# Mutating an antibody Fv against a thioredoxin family protein

Our target was a thioredoxin family protein from Actinomycetes: MTATVQFDVFTSAFCGACTRTRAVLARAAEYIPGSTVVEHPIETEPDLAESLGIASTPTVIVRDSTGAEALRLTGVPNVHHVLAAGVRVLEQAPPHVPSP

The starting Fv, with its heavy chain (HC) and light chain (LC) each numbered sequentially, was: VH: DVQLQESGPSLVKPSQTLSLTCSVTGDSRRLSAWSWIRKFPGNRLEYMGYVHYKIYTAYNPSLKSRISITRDTSKNQYYLDLNSVTTEDTATYYCANFRGQYWGQGTLVTVSA VL: DIVLTQSPATLSVTPGNSVSLSCRASQSVGGEFHWYQQKSHESPRLLIKYASTRVSGIPSRFSGSGSGTDFTLSINSVETEDFGMYFCQQSFDANKTFGGGTKLEIK

Predicted structure:
Amino acid sequence: MTATVQFDVFTSAFCGACTRTRAVLARAAEYIPGSTVVEHPIETEPDLAESLGIASTPTVIVRDSTGAEALRLTGVPNVHHVLAAGVRVLEQAPPHVPSP
Amino acid sequence: DVQLQESGPSLVKPSQTLSLTCSVTGDSRRLSAWSWIRKFPGNRLEYMGYVHYKIYTAYNPSLKSRISITRDTSKNQYYLDLNSVTTEDTATYYCANFRGQYWGQGTLVTVSA
Amino acid sequence: DIVLTQSPATLSVTPGNSVSLSCRASQSVGGEFHWYQQKSHESPRLLIKYASTRVSGIPSRFSGSGSGTDFTLSINSVETEDFGMYFCQQSFDANKTFGGGTKLEIK
């Protein structure tokens, strides 16, 4: 079922840390059913990055099923950091939703 | 609500494997990771490790060669195996969910000849 | 490992007075920091998560503050049920180490 976590990763060109972060997110997402990873290059989405206060790349914004920001990861996360973020968001989902 | 319960032997001989079960009841559908923690005589807590829903594990480096944490989703149970125990492994063992909201009551395991 | 150093080791207080317990991390853990209470013959009980968020059901006399390496648990107007052990824990590292504990006892 269907609580969701979205990882919005803000990246820049020629960024080895961003490459490592993509790899970590891809690996961690395999453990988090219903998760998505969406990349936002700051060069092509500068207004979004500015409006969210993105001060460095990589930055990962972790969003709950309503789209609200639950937390941020700055710098290169490891798998534990990403899994812990997912566990936190999924456990905080609304306690009861009737199933169709 | 969620309840956790540790079960297993209370006495283990040195060099044997300590095996414990954590049984989870109640509505645990949102919980995706589970931990083992132990408390030594003298009130020191030691984090032992966790297992995540899709069988990702992470262990305390001091236990890494001796520890295994596993899961059986069909029984809603999580297991601790600690190999080659010594008297220094005598402790109260707890299972808990990853974020520490729910804890078992703890089980004292004594390692003695 | 990230080492958490709690001080003082023992804190004696008369009920009604306020206290602060300290925990210092050997490196930054950001806000990945939590406080537990453990009374005799009980399991640990999560009081404060993520440095400052009180867990539902925990009395408002408990509060947490700090970030990075220096964290404080405050208990305003200690009640007799508050005596026991208090442990800090970090969750920044996968090996989610605990501090050595502070014993809160009646003066």

Every structure and every change in binding you will meet here was computed, and none was checked by experiment.

## Step 1: HC F98W

We began with HC F98W, and predicted affinity decreased. The phenylalanine had rested against target H80, A84 and V87, and tryptophan reached the same residues. The contacts left the loss unexplained, though the larger ring may have fitted this helical surface less comfortably. The starting Fv remained our working design.

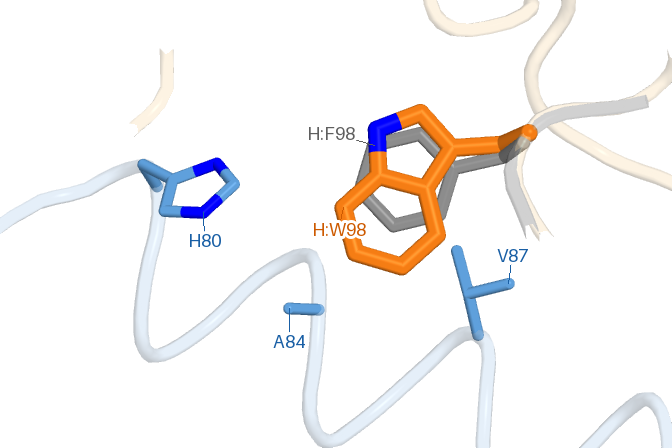
HC F98W, with the old side chain in gray, the new one in orange and target H80, A84 and V87 in blue. Only one of the repeated predictions is pictured each time, with dashes for its possible hydrogen bonds; the text counts only contacts that most of the models share.

## Step 2: HC Y50L

With HC Y50L, the modelled interaction got much weaker. Tyrosine had both leaned on target H80 and hydrogen-bonded to it, whereas leucine, shorter and nonpolar, made no lasting contact. The backbone of LC D93 also lost its bond to that histidine, and the mutation was dropped.

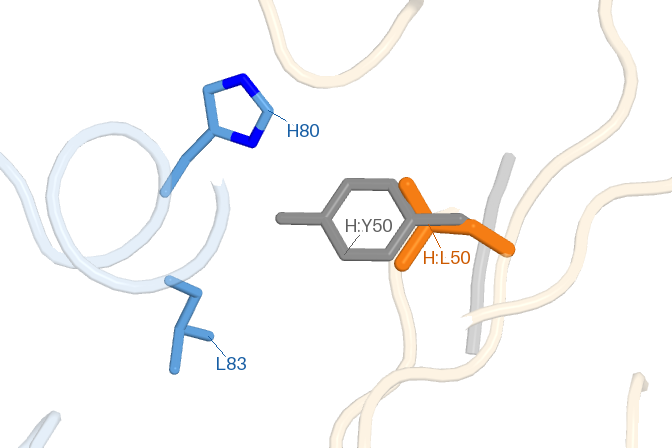
HC Y50L beside target H80 and L83.

## Step 3: HC F98L + LC Y50D

HC F98L + LC Y50D was expected to reduce affinity sharply. The original rings had covered target H80, A84 and V87 from the HC and target R88 from the LC. Without them, the Fv could not be placed reliably, so we had no new contacts to interpret. Neither mutation was kept.

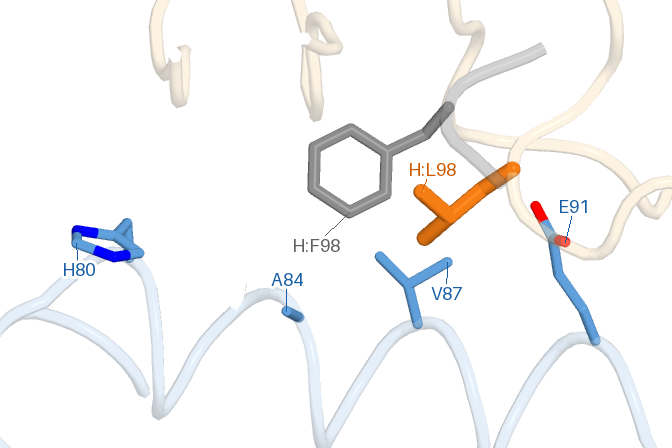
HC F98L with target H80, A84, V87 and E91.

## Step 4: LC Y50Q+A94N

Next came LC Y50Q+A94N, and predicted affinity fell steeply. Polar amides replaced a ring lying against target R88 and a methyl group against target H80. No dependable binding arrangement emerged, and the pair was discarded without revealing which mutation cost more.

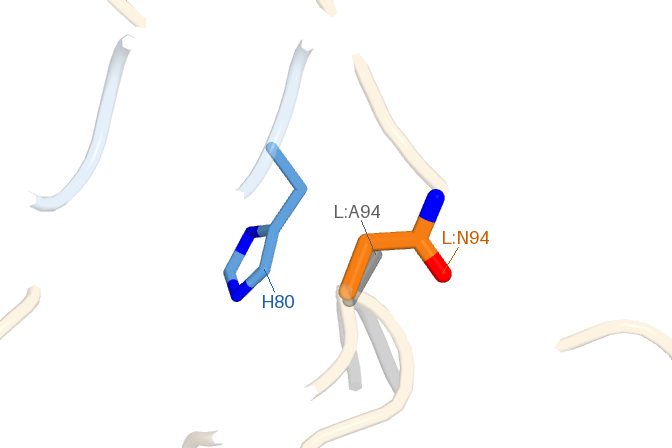
LC A94N next to target H80.

## Step 5: LC S91Y

LC S91Y made the modelled interaction far weaker and was rejected. Serine had bonded to target H80 through its backbone, so you might think its side chain was free to vary. Yet the mutant's position on the target was uncertain, perhaps because the bulky ring disturbed the loop presenting that backbone.

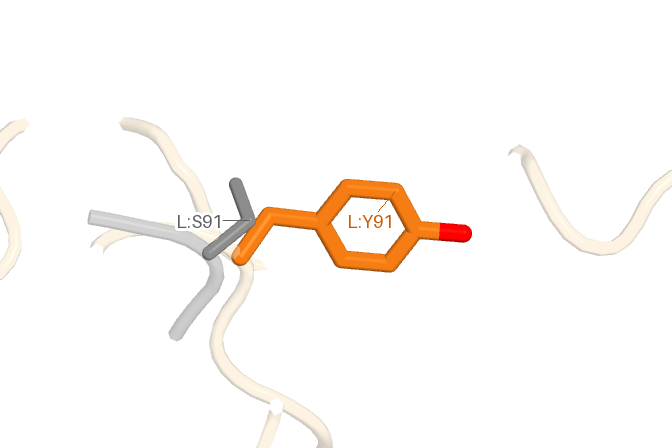
LC S91Y, with no target residue near enough to draw.

## Step 6: HC A33I

With HC A33I, predicted affinity probably decreased. Alanine had only grazed target V87, and isoleucine settled against it. Elsewhere, HC H52 gained a hydrogen bond to the backbone of target Y31 but left target L83, and HC R30 let go of target A93. The extra bulk may have unsettled its neighbours, and alanine stayed.

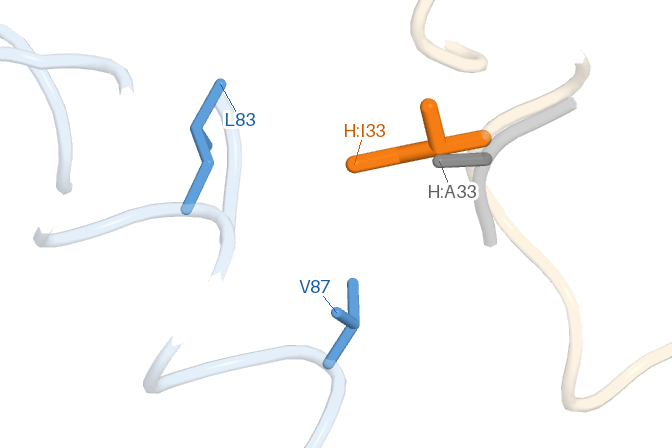
HC A33I near target L83 and V87.

## Step 7: HC F98L

On its own, HC F98L was expected to reduce affinity. The Fv bound differently, with leucine just brushing target A13, F14 and E43 instead of covering H80, A84 and V87. Since tryptophan had also fared worse, this position seemed to suit a ring of phenylalanine's size. Our working design was still the starting Fv.

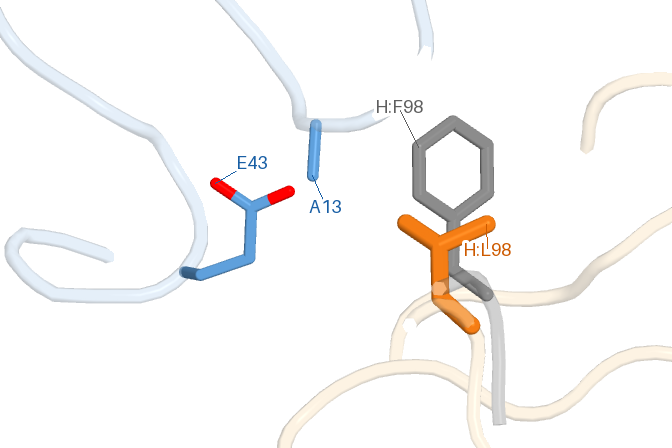
HC F98L near target A13 and E43, with the old binder overlaid on the new pose.

## Step 8: HC H52F

With HC H52F, predicted affinity increased. Histidine had touched target Y31 and L83, while phenylalanine lay against L83 and V87. A nonpolar ring plausibly matched those aliphatic side chains better than a polar imidazole did. HC R99 also moved away from the like charge of target R88, although HC R30 lost its packing against target A93. This became the working design.

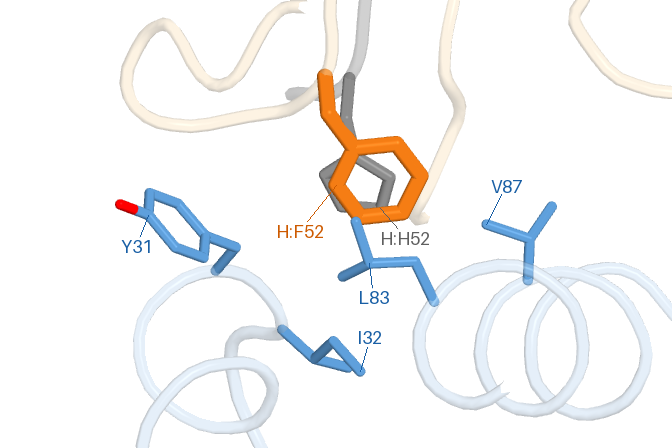
HC H52F among target Y31, I32, L83 and V87.

## Step 9: HC Y50F

HC Y50F left the modelled interaction much weaker and was not retained. The ring still met target H80, but the hydrogen bond vanished with the hydroxyl, and a new contact between HC F52 and target I32 did not compensate. Together with the leucine result, this pointed to the hydroxyl as a key part of the grip on H80.

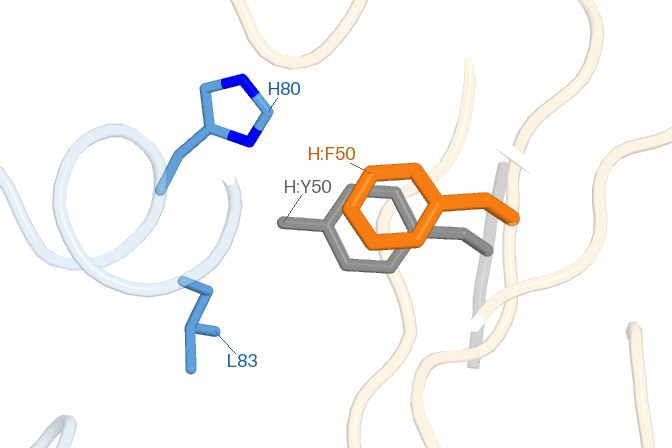
HC Y50F alongside target H80 and L83.

## Step 10: HC R29M+Y56T

HC R29M+Y56T brought a large decrease in predicted affinity. HC position 29 had no stable contact before or after. HC Y56 had spanned target Y31, V79 and L83, but the Fv shifted, and threonine met target I42 and bonded to the backbone of I54. The salt bridge from HC R99 to target E91 broke, and LC F92 stopped packing against target H81. Losing the ring seemed the likelier cause, though this step could not separate the mutations, and both were dropped.

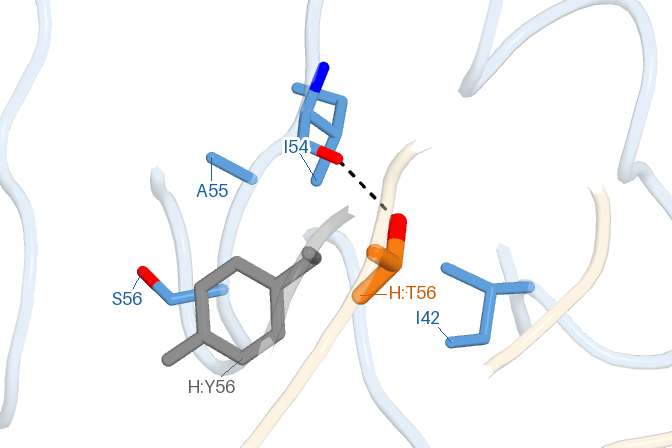
HC Y56T with target I42, I54, A55 and S56, the old binder superimposed on the new pose.

## Step 11: HC Y56H

HC Y56H was expected to reduce affinity. Histidine kept the contacts with target Y31 and L83 but no longer reached V79. The smaller, more polar ring apparently covered this hydrophobic patch less well, so tyrosine remained.

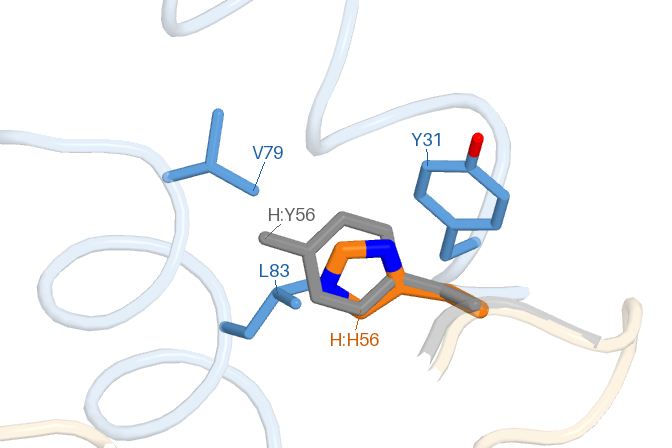
HC Y56H facing target Y31, V79 and L83.

## Step 12: HC Y56G

After HC Y56G, the modelled interaction got weaker. Glycine gave up target V79 and L83 and scarcely reached Y31. HC F52 picked up target I32, and HC I55 met target Y31, but these neighbours seemed unable to replace a broad aromatic face. The working design was unchanged.

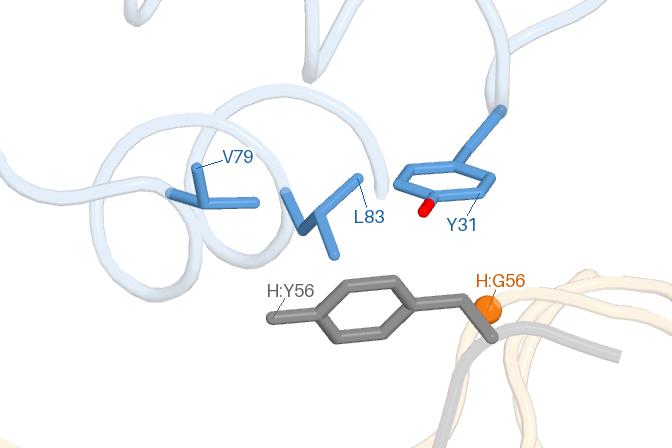
HC Y56G with target Y31, V79 and L83.

## Step 13: HC Y53F + LC A94I

For HC Y53F + LC A94I, predicted affinity decreased greatly. The HC ring, formerly against target P33 alone, now also met Y31, I32, L83, V87 and L90. LC I94 still touched target H80, but the backbone bond from LC S91 to that histidine disappeared. Crowding near H80 may have outweighed the wider packing, although neither mutation was tested alone. Both were set aside.

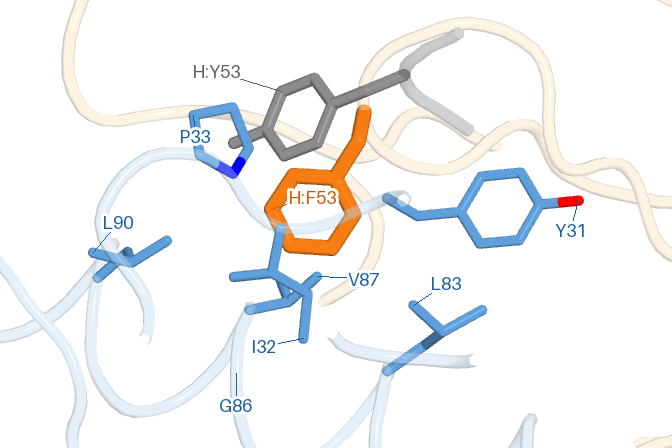
HC Y53F amid target Y31, I32, P33, L83, V87 and L90.

## Step 14: HC Y53N + LC G31D

HC Y53N + LC G31D was expected to enhance affinity. Asparagine exchanged tyrosine's contact with target P33 for a hydrogen bond to the backbone of target Y31. Where glycine had made no lasting contact, aspartate formed a salt bridge with target R88, and LC E32 joined it. HC R99 also gained a bond to the backbone of target E91. Both charge pairing and hydrogen bonding could have contributed, and the mutations entered the working design together.

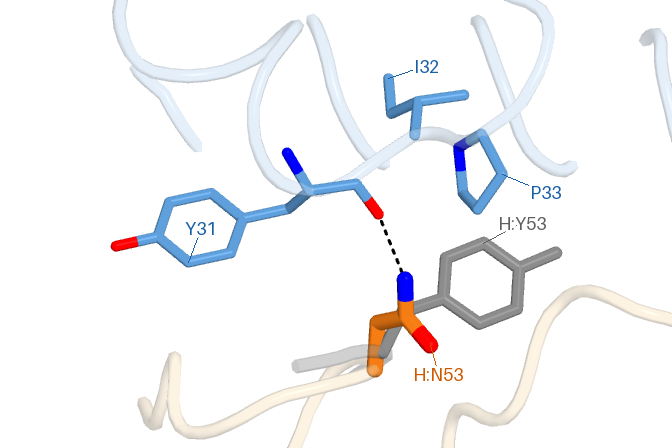
HC Y53N beside target Y31, I32 and P33.

## Step 15: HC I55T

With HC I55T, the modelled interaction got stronger. Isoleucine had no persistent contact, and threonine merely skimmed target Y31, so the contacts did not explain the gain. A smaller, more polar residue may simply have suited this loop position. The mutation was carried forward.

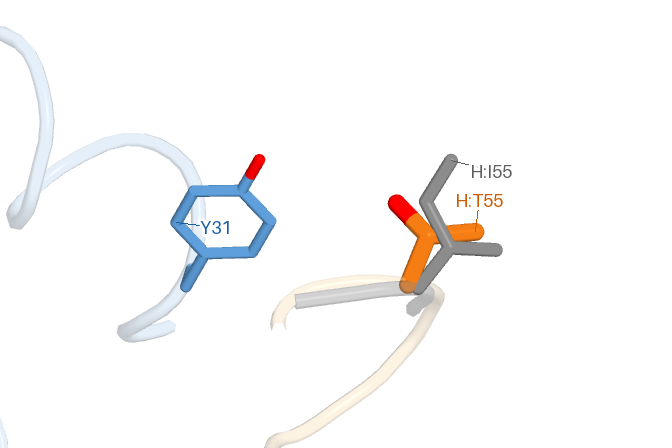
HC I55T near target Y31.

## Step 16: HC F52V + LC F92M

HC F52V + LC F92M lowered predicted affinity. By now HC F52 touched target Y31, L83 and V87, and valine retained only L83. LC M92 preserved the backbone bond to target H81 but lost the ring's packing there. HC R99 traded its bond to the backbone of target E91 for a salt bridge. Either missing ring could have been responsible, and both phenylalanines stayed.

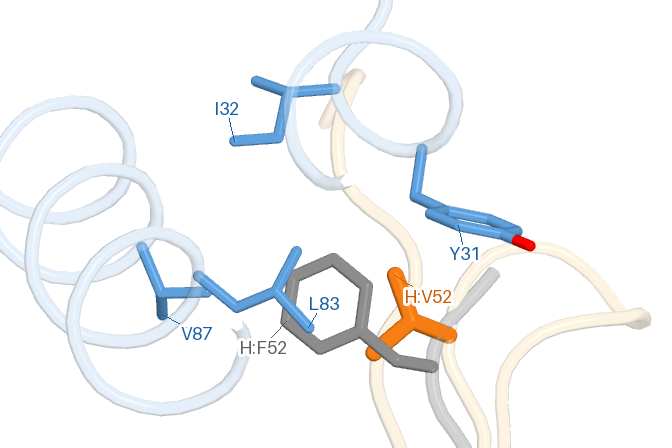
HC F52V with target Y31, I32, L83 and V87.

## Step 17: HC R29Y+N97H

HC R29Y+N97H left predicted affinity about the same. Both positions had been largely out of contact, and now tyrosine lay against target E91 while histidine hydrogen-bonded to it. HC L31 reached target L90, and HC R99 again swapped its E91 backbone bond for a salt bridge. The new polar contacts may only have repaid the cost of displacing water, and the pair was not adopted.

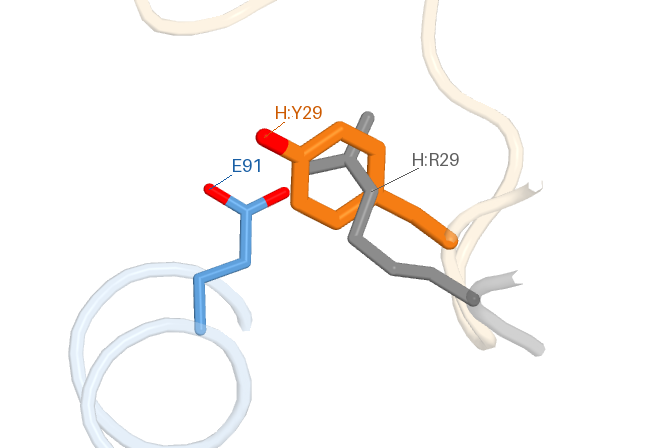
HC R29Y next to target E91.

## Step 18: HC L31P

With HC L31P, the modelled interaction was essentially unchanged. Leucine had lightly brushed target E91, whereas proline sat against target L90. The position seemed to tolerate a more rigid residue without profiting from it, and the working design kept leucine.

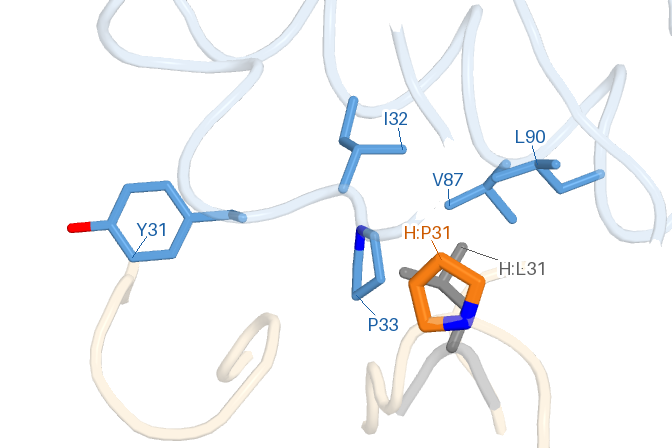
HC L31P with target Y31, I32, P33, V87 and L90.

## HC H52F+Y53N+I55T + LC G31D: the final design

The best design overall came from step 15 and was expected to have far higher affinity than the start, with a confidently modelled interface: VH: DVQLQESGPSLVKPSQTLSLTCSVTGDSRRLSAWSWIRKFPGNRLEYMGYVFNKTYTAYNPSLKSRISITRDTSKNQYYLDLNSVTTEDTATYYCANFRGQYWGQGTLVTVSA VL: DIVLTQSPATLSVTPGNSVSLSCRASQSVGDEFHWYQQKSHESPRLLIKYASTRVSGIPSRFSGSGSGTDFTLSINSVETEDFGMYFCQQSFDANKTFGGGTKLEIK

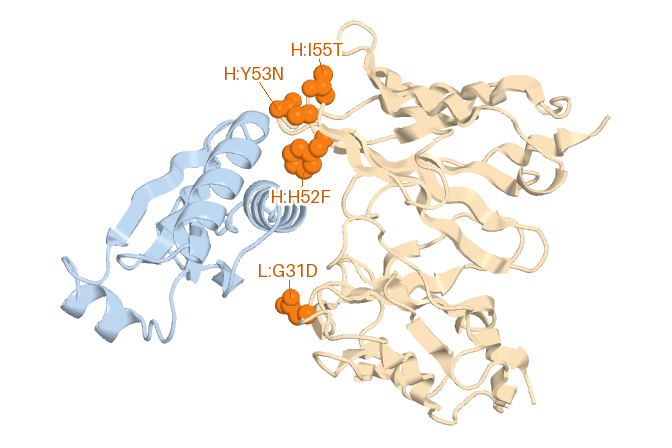
The whole final complex, with the target in pale blue, the binder in pale orange and the side chains that differ from the start as orange spheres.

So what did this target want from a binder? Around target H80 and H81, the predictions favored a hydrogen-bonding tyrosine at HC 50, backbone bonds from LC S91 and F92, and small side chains at LC 91 and, less certainly, LC 94.

Across the hydrophobic surface of target Y31, V79, L83, A84 and V87, they favored aromatic rings: phenylalanine at HC 52 and 98, and tyrosine at HC 56. Around that core they leaned toward polar residues, with threonine at HC 55 and, as a pair, HC N53 at the backbone of target Y31 and acidic LC D31 at target R88. LC E32 and Y50 also engaged that arginine, while HC R99 met target V87 and E91.

The predictions argued against removing the HC Y50 hydroxyl, shrinking the core rings, enlarging HC F98 or adding bulk near target H80. Extra contacts alone, even around target L90 and E91, were no guarantee of higher predicted affinity.